Designing a helical minibinder against a family 15 glycoside hydrolase

The target, a glycoside hydrolase of family 15 from the Parcubacteria group, presents a chemically mixed site. Aromatic and aliphatic side chains lie among hydroxyl groups and charges of both signs, so a binder has to cover greasy surface without leaving buried polar groups unpaired.

Target sequence: MPDELITKGQQTLSDLLPRESETKFCDLAQLSLLYPYDLVEGEHAETILERMEYHLARRKGVLRYKNDEYYNRNEDGFSEEAEWSFGFSWLAIVHHERGEDKQAQKWLKKAERTITDQGVPELYYANTDKPNENNPLGWAESMLAVALAKIQ

Starting design, 93 residues: SREDRVKLLEIMNKIYFLLDIFGEENKEYFEFIEEMGKSLNELASMYKEAIENEEKYQEVKEGLLEVVKRLKERLPQMKEILEELEEELKALQ

Structure prediction before any mutation:
């Protein structure tokens, strides 16, 4: 592969992800810097993972970022950020790629518990077992498929 | 081989990432991006079997090649990265 081609693609991704310049803030999309694009390593990668898991991981998924208004209103009137199912598969893959097998298995088990009879949903309403109507989400299905294939 | 089948699924996943990133930056392509996403969703629905089923594997592979071909035709700014994915797909057995 031409290094220039990969570098140009990586620069395009960096320009589209302005949150990279704001590494003190947490955003689920920052995981893409670790997988699939492998743009960061060392302490930077560890910081992204630690912040992600501490601030954004929830019971049925991962928040995209704090104060996300997409599907943030539950039927009972509570307003909290939706929990994106593919976040668990994504974390499992990242830990696997880092050789962290116990963590990879932990996140994979969490990902498997997000599966409904229709498949992997886009998200769950915060603090509930209720998925939204985008079920299955093809990307979430794809992310889980990769996780299952790699972590066995 | 199983390794090739895992690579196929990873390429599909990378295409989802590219569609998401490109779509956020290029709203004027919204309808095309949605069309490609629907094509990917159809292929993804077969992913559970593609690892273990030769017919499904080949069907997903051919479908992804077509998606990449269409993306290359409409997104010249992504041509080089898409050519890389196309070559990876063609190398799979």
């Amino acid at each position: 592969m031409p290094d220039e081609l990969i570098t140009k693609g990586q620069q395009t991704l960096s320009d589209l992800l302005p949150r990279e310049s704001e590494t003190k803030f947490c955003d689920l999309a920052q995981l893409s810097l670790l997988y699939p694009y492998d743009l960061v390593e060392g302490e930077h990668a560890e910081t992204i993972l630690e912040r992600m898991e501490y601030h954004l991981a929830r019971r049925k998924g991962v928040l995209r970022y704090k104060n996300d208004e997409y599907y943030n209103r539950n039927e009972d009137g509570f307003s909290e950020e939706a929990e994106w199912s593919f976040g668990f598969s994504w974390l499992a893959i990242v830990h696997h790629e880092r050789g962290e097998d116990k963590q990879a298995q932990k996140w994979l088990k969490k990902a498997e518990r997000t599966i409904t009879d229709q498949g992997v949903p886009e998200l769950y309403y915060a603090n509930t077992d209720k998925p939204n109507e985008n079920n299955p989400l093809g990307w979430a299905e794809s992310m889980l498929a990769v996780a299952l294939a790699k972590i066995q | 081989s199983r390794e090739d089948r895992v690579k196929l699924l990873e390429i599909m996943n990378k295409i989802y990432f590219l569609l998401d990133i490109f779509g956020e930056e290029n709203k004027e392509y919204f309808e095309f991006i949605e069309e490609m996403g629907k094509s990917l969703n159809e292929l993804a629905s077969m992913y559970k079997e593609a690892i273990e089923n030769e017919e499904k594997y080949q069907e997903v592979k051919e479908g992804l090649l077509e998606v990449v071909k269409r993306l290359k035709e409409r997104l010249p700014q992504m041509k080089e990265i898409l050519e890389e994915l196309e070559e990876e797909l063609k190398a799979l057995q």

All structures here are computed, and every verdict on binding is a prediction from a modeled score for the interface, with nothing measured. The starting design meets the target mainly through helix 1, with help from helices 2 and 4. Each mutant is compared with the parent, the best design up to that point. Mutations are always in the binder, and target residues are identified as such.

1. E10L/I81V. E10 packs against target V146 and K150 and forms a salt bridge with the lysine, although it also sits near the like charge of target E97. I81, in helix 4, grazes target G9. The mutant is far inferior by the score, and the model cannot place it reliably. Losing the salt bridge may contribute, but there are no trustworthy contacts to separate the two mutations.

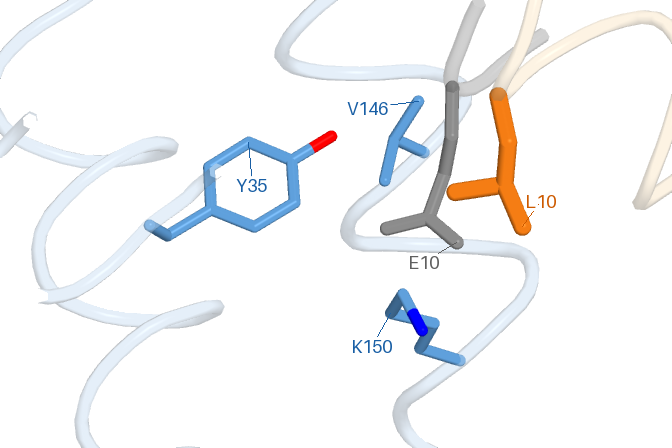
E10L beside target Y35, V146 and K150, with the old side chain gray, the new one orange and target residues blue. Here and below, any dashes link polar atoms that lie close in one sampled model; the text goes by what most predictions agree on, which may be fewer bonds.

2. E25K/Y47R. E25, in helix 1, rests on target L16. Y47, in helix 2, lies against target E141 and A145 and hydrogen bonds to the E141 backbone. The pair is computed to be favorable and becomes the parent. R47 makes a salt bridge with target E141, while K25 adds a hydrogen bond to the target L16 backbone. Both offer positively charged donors to oxygen atoms, and either could account for the gain.

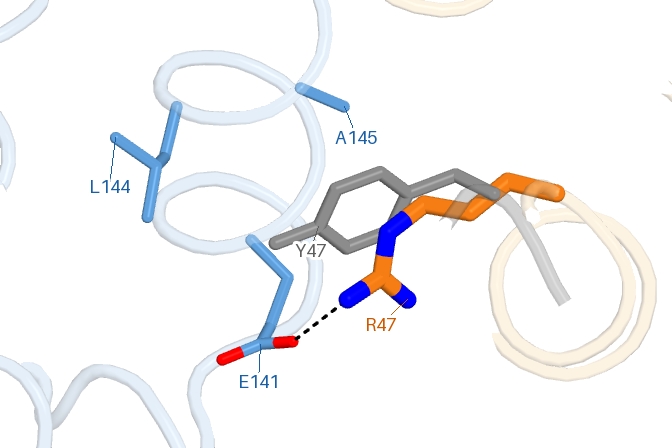
Y47R with target E141, L144 and A145.

3. R2L/E10H. R2 only brushes target A149 and Q152 in this parent, and E10 pairs with target K150. A large predicted loss follows. L2 finds no lasting partner, and H10 hydrogen bonds to target Y35 instead of engaging the lysine. Binder N13 also loses its hydrogen bond to target W139, so the new bond probably fails to repay those given up.

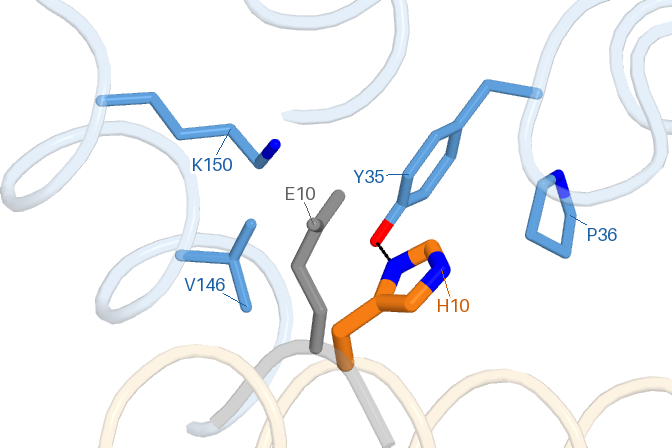
E10H with target Y35, P36, V146 and K150.

4. F17K/E80N. F17, in helix 1, sits in a largely aromatic pocket formed by target S32, Y35, P36, W90, W139 and M143. E80, in helix 4, touches target K8 and hydrogen bonds to the target G9 backbone. By the score, this mutant is inferior. K17 reaches only target S32, Y37 and W139, and N80 keeps the K8 contact without the hydrogen bond. A flexible, charged chain is likely a poor substitute for a ring in this pocket.

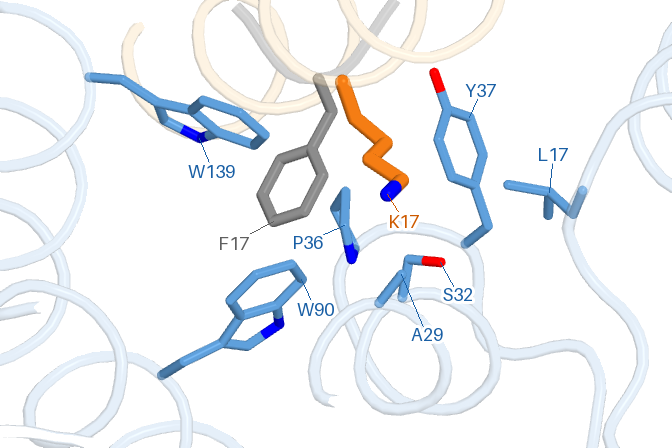
F17K amid target L17, A29, S32, P36, Y37, W90 and W139.

5. R2I/N13Y. R2 makes only glancing contact, whereas N13, in helix 1, hydrogen bonds to target Y35, W139 and S142 and fits against M143 and V146. The combination is computed to be strongly unfavorable, and no dependable bound arrangement emerges. Tyrosine is plausibly too large for the space and cannot reproduce the amide's bonds, though R2I may share the cost.

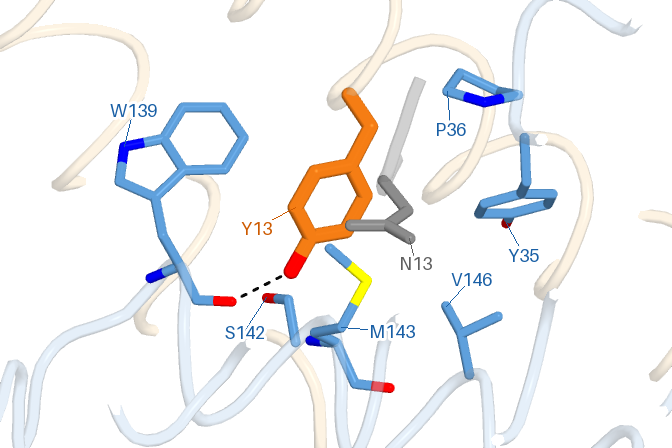
N13Y with target Y35, P36, W139, S142, M143 and V146.

6. R2Q/I21F. R2 skims the target near A149, and I21, in helix 1, nestles against target L16, L17 and Y37. The predicted loss is large. Q2 has no stable contact, and F21 lies on target L17, P18 and S32. Binder F17 loses target Y35 and binder N13 its bond to target W139, suggesting that the bulkier ring disturbs the seating of the helix.

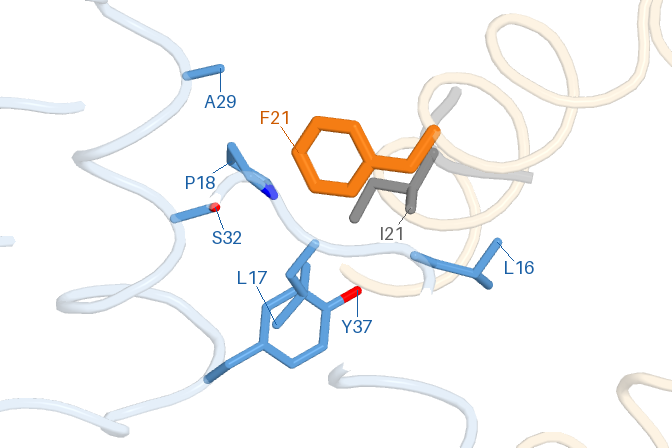
I21F with target L16, L17, P18, A29, S32 and Y37.

7. L18R/R47M. L18, in helix 1, lightly touches target L13 and Y37, and R47 holds the salt bridge to target E141. The score is essentially unchanged, and the parent is kept. R18 leans on target Y37, while M47 settles against target S142 and A145. This new packing may offset the missing charge pair, which appears to be replaceable.

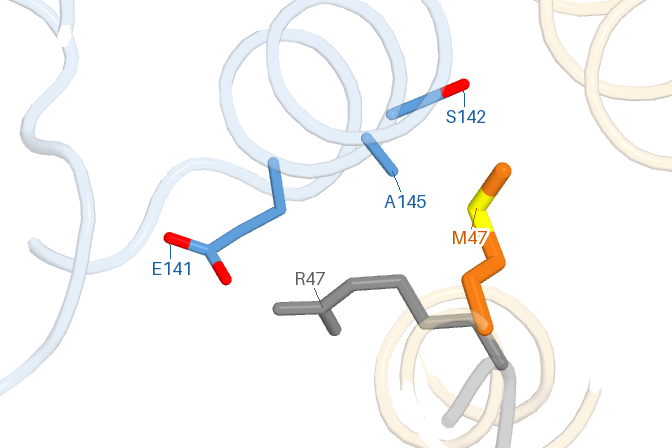
R47M with target E141, S142 and A145.

8. N13S/F17I. N13 supplies the hydrogen bonds around target S142, and F17 fills the neighboring pocket. This mutant scores as far inferior. S13 scarcely reaches the target, and I17 retains only target P36, W90 and W139. Shrinking both side chains probably leaves the center of the interface underfilled and its polar groups unpaired.

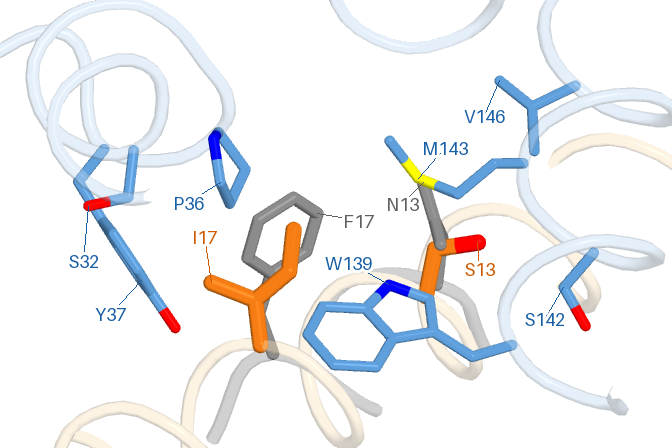
N13S and F17I with target S32, P36, Y37, W139, S142, M143 and V146.

9. N41D/A44T. Both positions are in helix 2, where N41 grazes target G138 and A44 has no consistent partner. The result is a predicted gain, and the mutant takes over as parent, retaining K25 and R47. T44 packs against target E141 and S142, while D41 remains marginal, near target G138 and W139. Binder L9 and R47 both pick up target A145. Threonine filling a small gap is the likeliest explanation, although it is not tested alone.

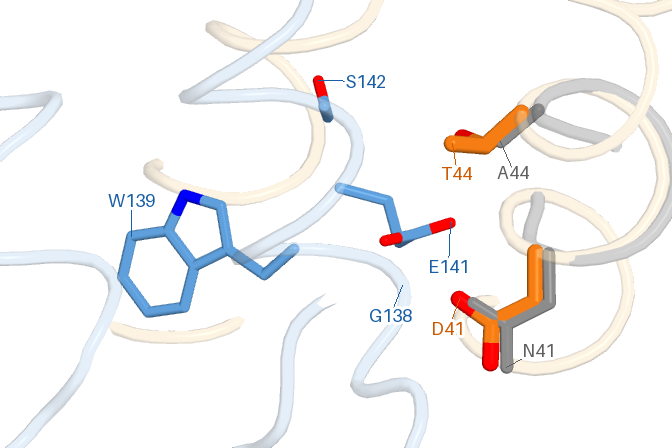
N41D and A44T with target G138, W139, E141 and S142.

10. E10L/K25A. E10 contacts target V146 and pairs with K150, and K25 bonds to the target L16 backbone. These mutations are computed to be unfavorable. L10 lies against target Y35, V146 and K150 but cannot make a salt bridge, and A25 falls out of contact. The hydrogen bonds from binder R2 to target A149 and from binder N13 to target W139 also disappear. Nonpolar packing seems not to compensate for these polar links.

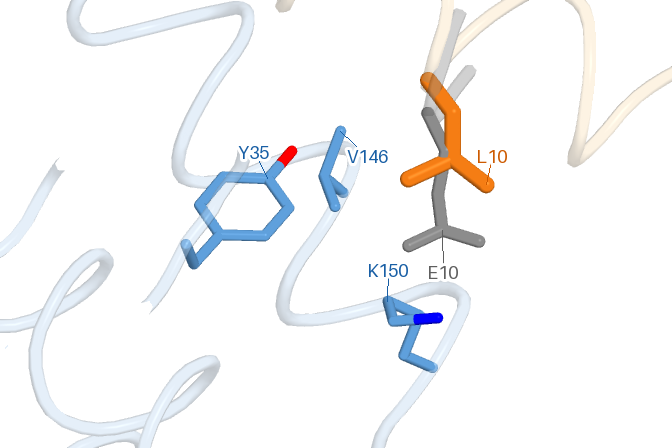
E10L with target Y35, V146 and K150.

11. L9A/D41P. L9, in helix 1, covers target A145, and D41 sits at the fringe by target G138 and W139. A large loss is predicted. The binder shifts, the A9 backbone hydrogen bonds to target S142, and P41 makes no lasting contact. Removing the leucine may let helix 1 slip, while proline, which lacks a backbone NH, may distort helix 2.

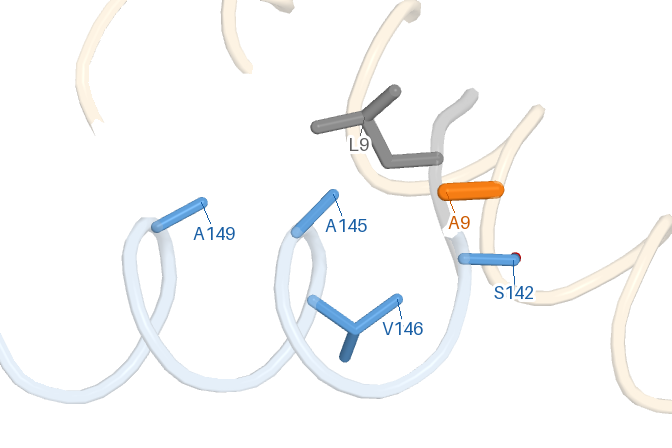
L9A with target S142, A145, V146 and A149.

12. K14R/K25E. K14, in helix 1, lies on target P36, and K25 touches target L16 and bonds to its backbone. The computed effect is neutral, so the parent stands. R14 preserves the P36 contact, E25 disengages, and binder E10 gains a hydrogen bond to target Y35. The K25 bond therefore looks dispensable, unless the other changes mask its loss.

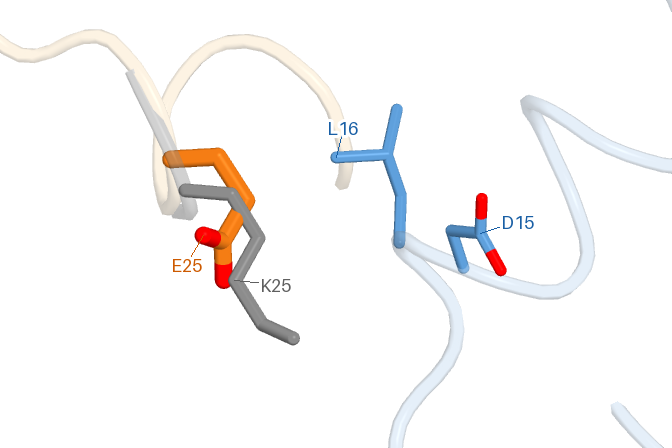
K25E beside target D15 and L16.

13. F17I/R47Y. F17 occupies the aromatic pocket, while R47 lies on target A145 and pairs with E141. The score puts this mutant far below the parent. I17 loses target S32, Y35 and M143. Y47 does not regain the contacts it had in the starting design, and binder T44 parts from target E141. Both helices appear less well seated.

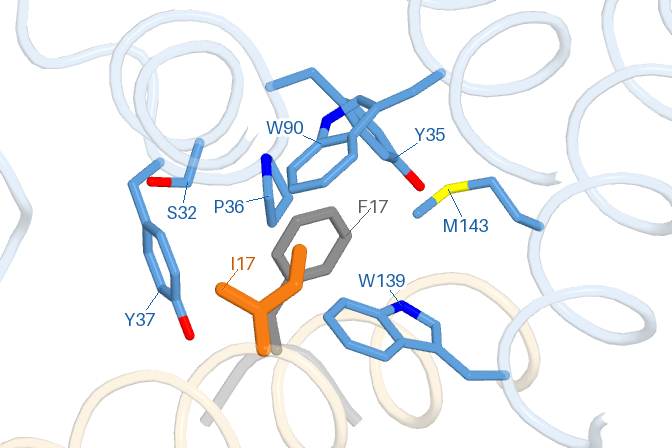
F17I with target S32, Y35, P36, Y37, W90, W139 and M143.

14. F17I/D20F. F17 and D20, a helical turn apart, both touch target W139. Changing them is computed to be highly unfavorable. F20 spreads over target A29, R64 and W139, and binder E24 gains a salt bridge with R64. However, I17 misses target S32 and Y35, and binder N13 loses its bond to target W139. Extra contacts at the rim apparently cannot make up for a poorer central fit.

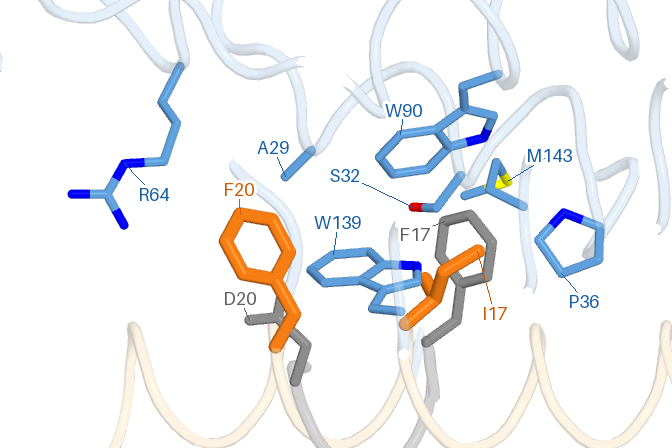
F17I and D20F with target A29, S32, P36, R64, W90, W139 and M143.

15. L9I/D20N. L9 rests on target A145 and D20 on target W139. The mutant shows a large predicted loss. Both new residues keep the same partners, though binder R2 loses its bond to target A149 and binder T44 its contact with target E141. The contacts do not explain so large an effect.

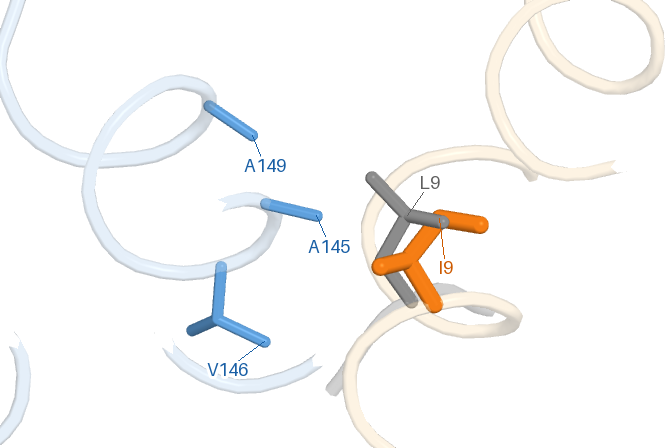
L9I with target A145, V146 and A149.

16. F17V/E80Q. F17 fills its pocket, and E80 lies against target K8. This pair is far inferior by the score. Q80 keeps the K8 contact. V17 touches target P36, Y37, W90 and W139 but not S32, Y35 or M143, and binder N13 again loses its bond to target W139. Like isoleucine, valine is probably too short and branched to stand in for the ring.

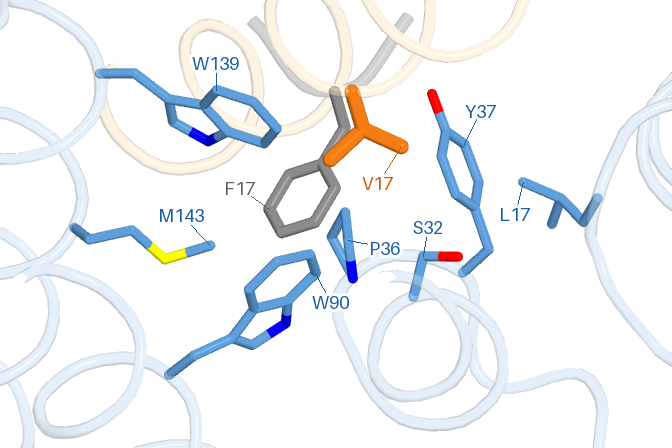
F17V with target L17, S32, P36, Y37, W90, W139 and M143.

The best design is mutant 9, which carries E25K/N41D/A44T/Y47R. It is far superior to the starting design by the score, and its interface is modeled with confidence.

Final sequence: SREDRVKLLEIMNKIYFLLDIFGEKNKEYFEFIEEMGKSLDELTSMRKEAIENEEKYQEVKEGLLEVVKRLKERLPQMKEILEELEEELKALQ

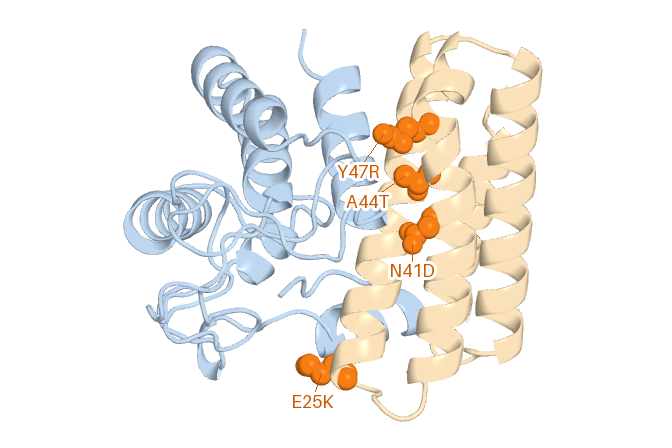
The whole final complex, with the target pale blue, the binder pale orange and the side chains that differ from the start as orange spheres.

Because mutations come in pairs, conclusions about single positions are inferences. The predictions favor a helix 1 centered on phenylalanine at binder position 17, in the pocket around target W90 and W139, and asparagine at 13, bonded to target Y35, W139 and S142. Around these they favor leucine at 9 over target A145, glutamate at 10 facing target K150, and isoleucine at 21 near target L16. On helix 2, they favor threonine at 44, accompanied by aspartate at 41, and a long side chain at 47, either arginine paired with target E141 or possibly methionine packed on target A145. Binder positions 14, 18 and 25 appear more tolerant.

The predictions argue against charged or short branched residues at 17, resizing 13, removing the acid at 10, and introducing rings at 20 or 21. Every mutant that replaces R2 also fares badly, though always alongside another suspect mutation. Many predicted losses share a broken hydrogen bond between binder N13 and target W139, so added peripheral contacts are worth pursuing only while that central arrangement holds.